The target is the Rieske (2Fe-2S) protein from Desulfuromonadia.

Target sequence: MEKHPQTRRTFITTLAMLLASGGVLVRYLLPRTSRERRVLVRADITDIPVNGALVFKTERVALMRTENRFSALSLVCTHLGCTVNVTENSLACPCHGSIFDRQGAVIKGPAGRALSRLEWTEQDGIITVYRS

Starting nanobody, numbered sequentially along the chain: QVQLQESGGGLVQPGGSLRLSCAASGSLSSDNKMGWYRQTPGNQRELVATITTGGITNYADSLKGRFTISRENAENTVYLQMNSLKPEDTAIYYCKYLNYPSELLIEAYWGQGTQVTVSS

Backbone model:
Amino acid sequence: MEKHPQTRRTFITTLAMLLASGGVLVRYLLPRTSRERRVLVRADITDIPVNGALVFKTERVALMRTENRFSALSLVCTHLGCTVNVTENSLACPCHGSIFDRQGAVIKGPAGRALSRLEWTEQDGIITVYRS
Amino acid sequence: QVQLQESGGGLVQPGGSLRLSCAASGSLSSDNKMGWYRQTPGNQRELVATITTGGITNYADSLKGRFTISRENAENTVYLQMNSLKPEDTAIYYCKYLNYPSELLIEAYWGQGTQVTVSS
């Protein structure tokens, strides 16, 4: 019985190393398809009223809080893009009278869609809110 | 609505001093919090100092002893005294104002920023 040539073993090991190297390169070199998350606002949790809101008028963002649960809402009205005002119980658009609940769902039109919910993270008592 | 007007930035040599001012106007709550943040290109805004209406201050650890925040409540104006300035302090300095219209609402406002440049 004749053993197969060493060139087959060398070929297989070379191919395996090329595949492993290619996999590593793909993992590290392929363009990241996810968009970079841009920070819109940062807030200290202590500046967010319990059962209330911290409102960033310029960025048109509200951080809503219920006990220790947080959410971030865009204040761009889904009707025509006016800035929504935050009240203690609801969010009201001053332009055409749309009203949204504290989760951003439509209570009263003419807006037909909920307010956009924004991604956010918390680290060391700081909430960071992202656009994308 | 709250408007913020910042002033006092400019060019200064290392070791020099600047005093920044920020005046708030508009629909101001009697209890509020004012402060200064700074930003360099490509980085996020970072805290410099804050001060409450009651005079409680908070400073970034890296700035201890060089920067002093103060305020005049009657004029709703906050000041940042910056001493022993270093090139690393070069940034746009932003005034921030927290309005408290009710117990359940806090509103945050930013100034337009003032440039501070520390260079020989």
């Amino acid at each position: 019985m004749e053993k197969h040539p060493q060139t087959r073993r060398t070929f297989i090991t070379t191919l395996a190393m090329l595949l492993a190297s290619g996999g590593v390169l793909v993992r590290y070199l392929l363009p990241r398809t996810s968009r970079e998350r841009r920070v819109l606002v940062r807030a200290d949790i202590t500046d967010i009223p319990v059962n209330g809101a911290l409102v960033f008028k310029t960025e048109r963002v509200a951080l809503m809080r219920t006990e220790n649960r947080f959410s971030a809402l865009s204040l761009v009205c889904t009707h025509l893009g006016c800035t929504v005002n935050v009240t203690e119980n609801s969010l009201a658009c001053p332009c055409h009278g749309s009203i949204f609940d504290r989760q951003g769902a439509v209570i009263k039109g003419p807006a037909g869609r909920a307010l956009s919910r924004l991604e956010w993270t918390e680290q060391d008592g700081i909430i960071t809110v992202y656009r994308s | 609505q709250v408007q913020l007007q910042e002033s006092g930035g400019g060019l200064v040599q290392p070791g020099g001093s600047l005093r920044l001012s920020c005046a708030a106007s508009g629909s101001l709550s009697s209890d509020n919090k004012m402060g200064w943040y700074r930003q360099t290109p490509g980085n996020q805004r970072e805290l410099v100092a804050t001060i409450t209406t009651g005079g409680i201050t908070n400073y970034a650890d890296s700035l201890k002893g060089r920067f002093t925040i103060s305020r005049e409540n009657a004029e709703n104006t906050v000041y940042l005294q910056m001493n022993s300035l270093k090139p690393e302090d070069t940034a746009i300095y932003y005034c921030k104002y927290l309005n408290y219209p009710s117990e359940l609402l806090i509103e945050a406002y930013w100034g337009q920023g003032t440039q501070v440049t520390v260079s020989s």

Every structure and outcome here is a computed prediction, not a laboratory measurement.

The first candidate is K96W/Y109W, both in the nanobody's CDR3 loop. K96 grazes the target's R42, and Y109 rests against its K57. The calculation has no real preference, so the starting design remains the incumbent. W96 only brushes the target's D47, while W109 lies against K57 as the tyrosine did, suggesting that either aromatic ring can serve there.

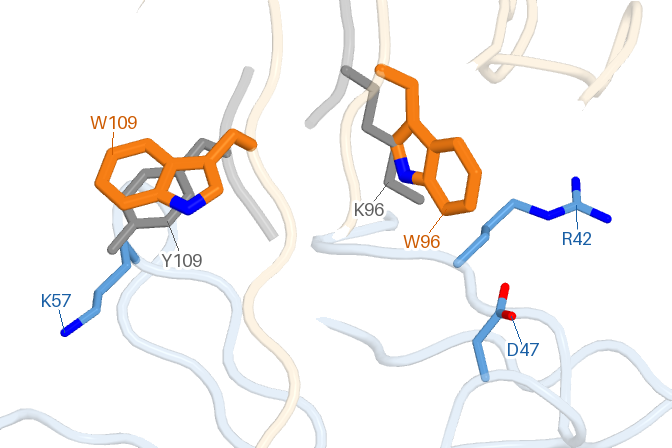
K96W/Y109W near the target's R42, D47 and K57, with old side chains in gray, new ones in orange and target residues in blue. The close-ups each come from a single predicted structure, whose polar contacts are dashed; a bond that most other predictions lack is treated as absent in the text.

Next comes I106V, in CDR3. The isoleucine touches the target's D47, P49 and L54, and its backbone hydrogen-bonds to A53 and V55 on a target strand. This candidate is expected to be a stronger binder and becomes the incumbent. Valine gives up D47 but keeps the rest. Still branched and suited to strand pairing, it may simply fit better with one carbon fewer.

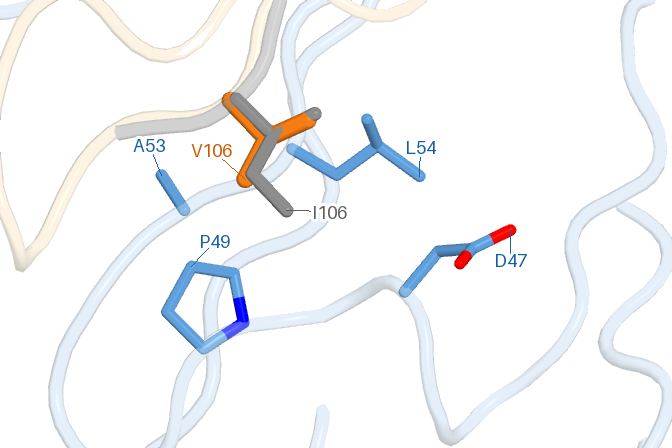
I106V with the target's D47, P49, A53 and L54.

L104K/L105K replaces two CDR3 leucines. L104 lies against the target's G52 and E88, with a backbone bond to A53, and L105 contacts V86 and T87. The calculation strongly disfavors the pair and finds no reliable binding arrangement. Despite the acidic E88 nearby, this patch probably needs nonpolar side chains, though either lysine could be responsible.

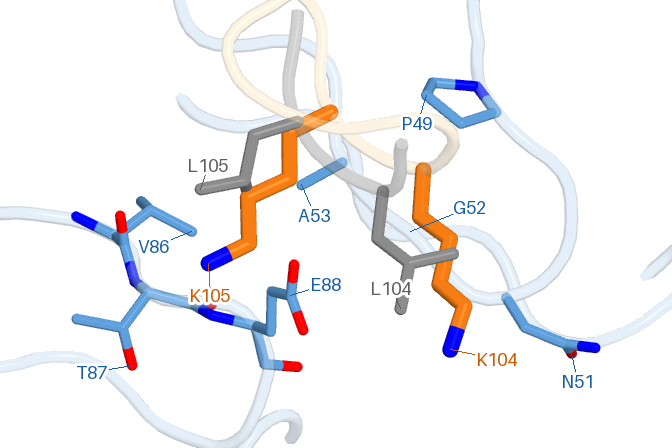
L104K/L105K laid onto the incumbent's pose, near the target's G52, A53 and V86 to E88.

In V106R/Y109V, the mutated valine is the one nestled against the target's P49 and L54, and the tyrosine now only skims K57. The result is expected to be a much weaker binder, with no dependable placement on the target. A long, charged arginine seems ill suited to that nonpolar spot, but losing the ring at 109 may also matter.

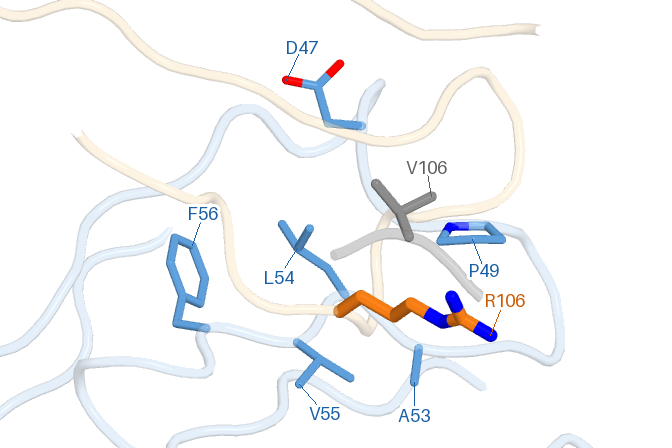
V106R laid onto the incumbent's pose, among the target's D47, P49 and A53 to F56.

E103I changes a CDR3 glutamate that sits at the edge of contact with the target's P49 and E88. The predicted outcome is essentially unchanged, and the incumbent stays. Isoleucine is just as peripheral, so the charge here appears to matter little.

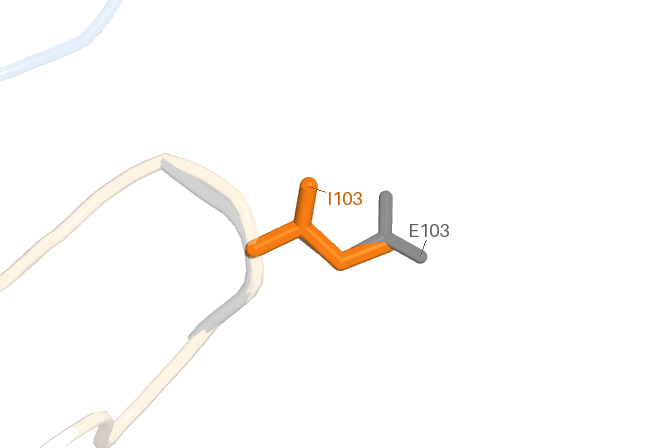
E103I, with no target residue close enough to be drawn.

L98V/L104F alters the CDR3 leucine resting on the target's D47 and the one beside G52 and E88. It is disfavored by the calculation. V98 makes no steady contact, and F104 keeps A53 and E88 but leaves G52. The nanobody's A108 and W110 gain backbone bonds to the target's K57 and T58, but its K33 loses a salt bridge to D47 and its S102 a hydrogen bond to E88. The shorter 98, the bulkier 104 or both may shift the loop.

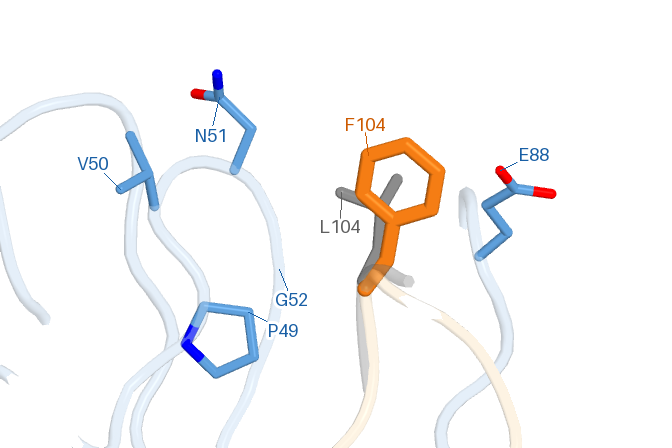
L104F beside the target's P49 to G52 and E88.

K33R/L105V combines the CDR1 lysine that pairs with the target's D47 and the leucine on V86 and T87. A weaker binder is expected. Arginine preserves the salt bridge, and V105 adds E88 to the leucine's contacts. The nanobody's residues 103 and 104 gain backbone hydrogen bonds to E88, while L104 leaves G52. These contacts do not readily explain the decline.

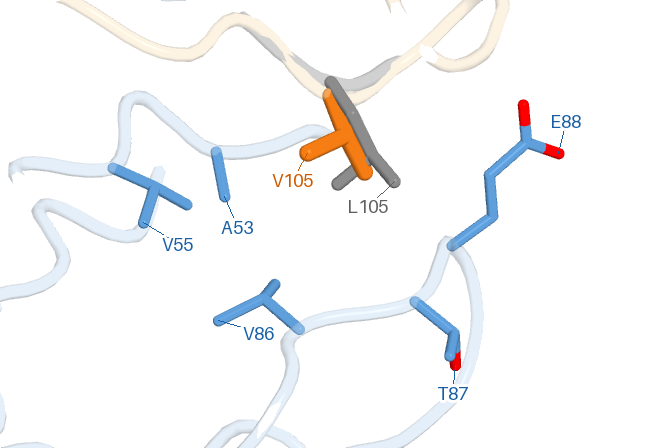
L105V with the target's A53, V55 and V86 to E88.

L105V/E107D pairs the same leucine mutation with a change to a CDR3 glutamate that lightly touches the target's L54, V55 and K57. The calculation disfavors this candidate. V105 contacts T87 and E88 but not V86, and D107 only grazes V55 and K57. Again, backbone bonds to E88 appear and the G52 contact goes, so the shared valine may be drawing the loop toward E88.

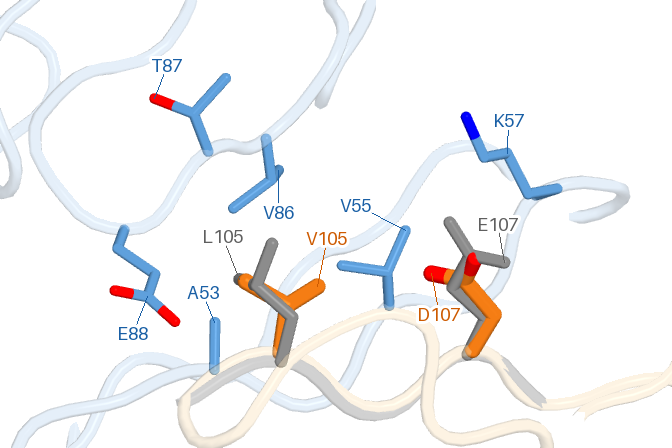
L105V/E107D with the target's A53, V55, K57 and V86 to E88.

L98G/S102P takes on two CDR3 residues, the leucine against the target's D47 and the serine hydrogen-bonded to E88. It is expected to bind far more weakly, and no trustworthy complex emerges. Glycine removes a packing side chain and loosens the backbone, while proline removes a hydroxyl and restricts it. Either could upset the loop.

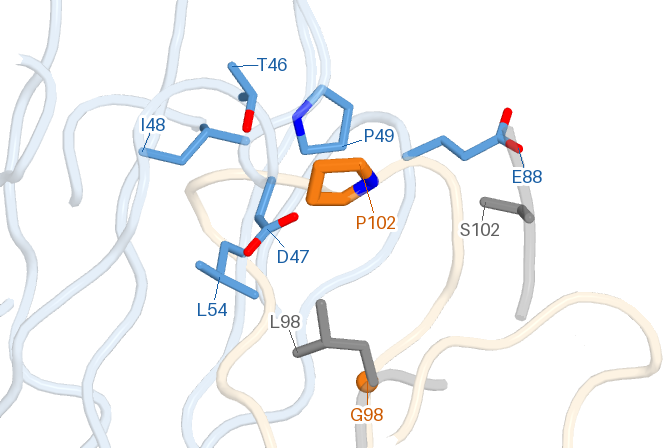
L98G/S102P laid onto the incumbent's pose, near the target's T46 to P49, L54 and E88.

L28I/E107D changes a CDR1 leucine with no steady target contact, along with the glutamate hovering near the target's L54, V55 and K57. Favored by the calculation, it takes over as incumbent. I28 stays off the interface, but D107 now packs against K57 and forms a salt bridge with it. In the framework, Y37 gains a hydrogen bond and packing with the target's D44, and Q44 meets the target's I126. The shorter acid plausibly places its charge better. Yet it made no such bridge alongside L105V, so context matters, and I28 may contribute indirectly.

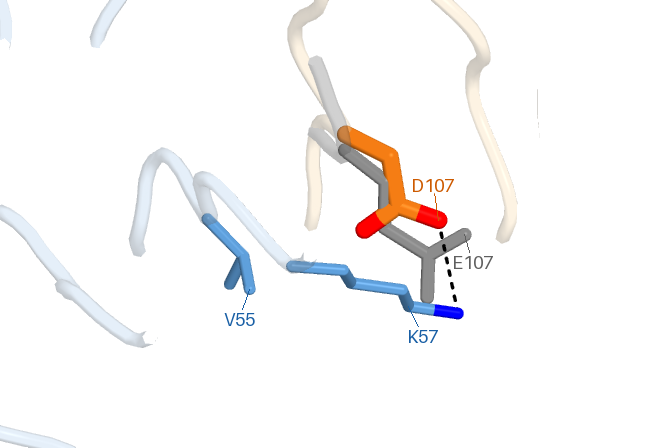
E107D with the target's V55 and K57.

Y109P replaces a tyrosine in only glancing contact with the target's K57 and T58. The calculation disfavors it heavily and cannot place the nanobody with confidence. So light a contact hardly accounts for this. Proline may distort the backbone just beyond the paired strand, or the ring may support the nanobody's own loop.

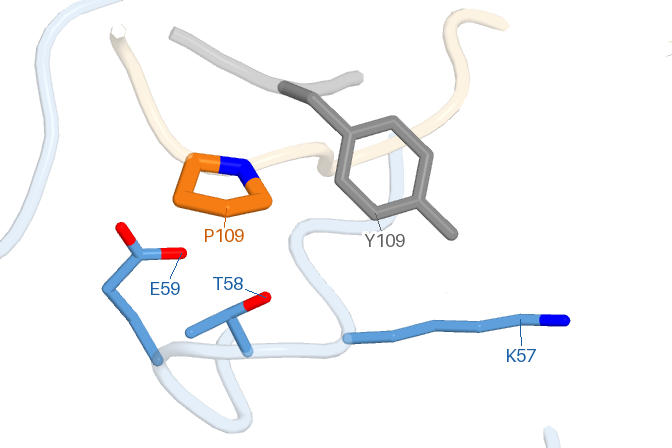
Y109P laid onto the incumbent's pose, near the target's K57, T58 and E59.

L105F mutates the leucine that, in this incumbent, lies against the target's V86, T87 and E88. The expected result is a much weaker binder, without a convincing pose. Phenylalanine is also nonpolar, so its size and rigid shape are the likely problem.

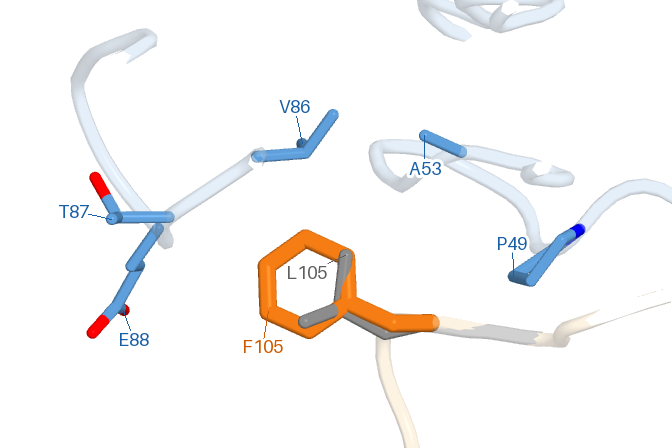
L105F with the target's P49, A53 and V86 to E88.

L98Y/D107L swaps the leucine on the target's D47 and the aspartate bridging to K57. This pair is strongly disfavored by the calculation. Y98 hydrogen-bonds to D47 and packs against both it and L54, but L107 contacts V55 and cannot form a salt bridge. The framework's links to the target's D44 and I126 also vanish, though Q44 meets R42 and Y109 meets K57. Losing the charge pair is a plausible cause, but the larger tyrosine could share the blame.

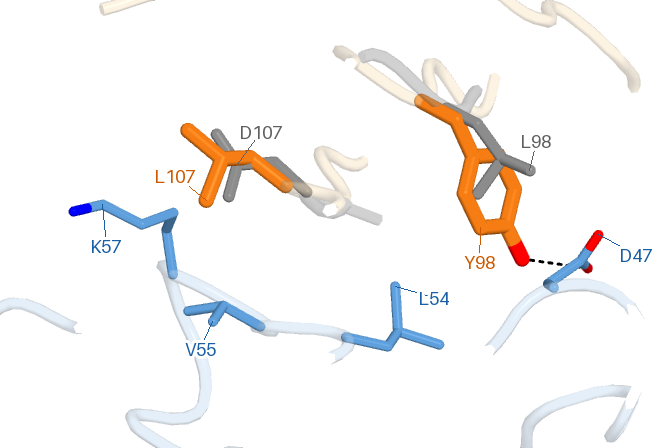
L98Y/D107L with the target's D47, L54, V55 and K57.

D107E/A108V changes that aspartate and the next CDR3 residue, an alanine that touches the target's L54 and F56 and shares a backbone bond with V55. The candidate is expected to be a weaker binder. V108 keeps those contacts and adds a backbone bond to K57, but E107 forms no salt bridge, and the framework again loses D44 and I126. This suggests that length matters at 107 as well as charge, although the valine's effect is not isolated.

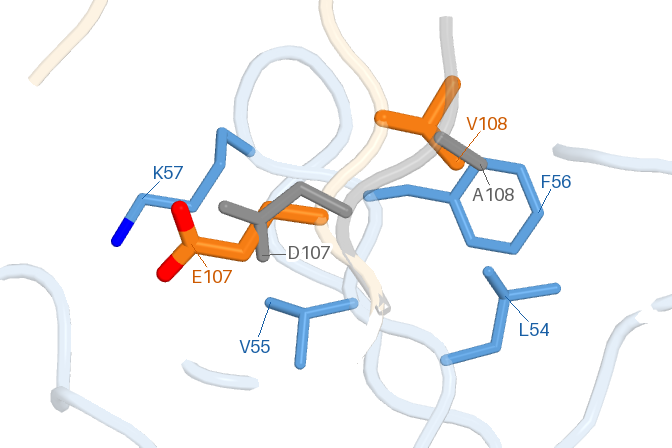
D107E/A108V along the target's L54 to K57.

E103F/L105V replaces the peripheral glutamate near the target's P49 and E88 and the leucine on V86 to E88. The calculation favors it, making it the incumbent. V105 rests on T87 and E88, the backbones of F103 and L104 hydrogen-bond to E88, and S102 packs against it too. The nanobody's Q44 gains a hydrogen bond to the target's R42. Similar E88 bonds formed in the disfavored L105V candidates, so they cannot be the whole explanation. F103 or the changed background may make the difference.

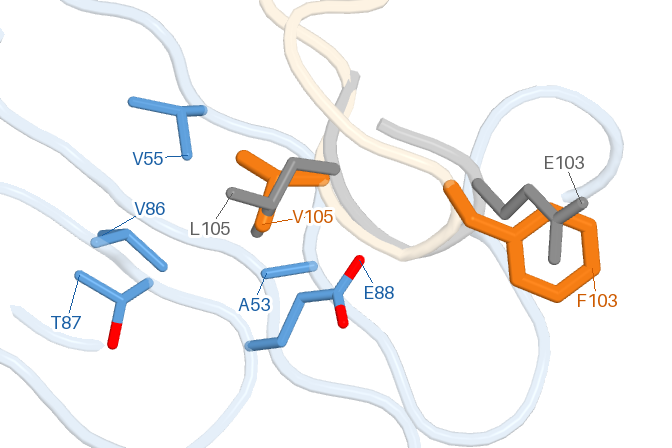
E103F/L105V with the target's A53, V55 and V86 to E88.

That design, carrying L28I/E103F/L105V/I106V/E107D, is the best overall. It has a confidently predicted interface and is expected to be a much stronger binder than the start.

Final sequence: QVQLQESGGGLVQPGGSLRLSCAASGSISSDNKMGWYRQTPGNQRELVATITTGGITNYADSLKGRFTISRENAENTVYLQMNSLKPEDTAIYYCKYLNYPSFLVVDAYWGQGTQVTVSS

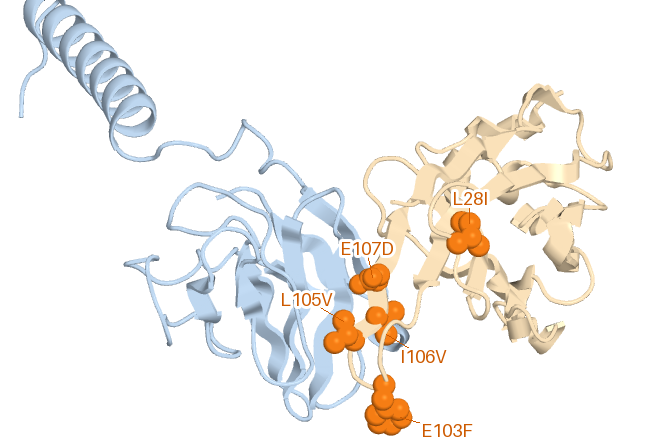
The final complex, with the target in pale blue, the nanobody in pale orange and the changed side chains as orange spheres.

For this target, the predictions favor a CDR3 whose residues 104, 106 and 108 pair their backbone with the target's A53 and V55. Compact nonpolar side chains suit this stretch: leucine at 104, valine or leucine at 105 depending on context, valine at 106 against the target's P49 and L54, and alanine at 108 against L54 and F56.

Around that core, they favor aspartate at 107 for the target's K57, serine at 102 and nearby backbone bonds for E88, and leucine at 98 for D47, which pairs with the nanobody's K96 in the final model. The framework adds Y37 at the target's D44, and Q44 and W110 at its R42. Position 103 accepts varied side chains, while 109 seems best kept aromatic.

The clearest things to avoid are phenylalanine at 105 and proline at 109, each strongly disfavored alone. Positive charges at 104 to 106, glycine at 98, proline at 102 and replacing D107 also look risky, though they were only tried in pairs.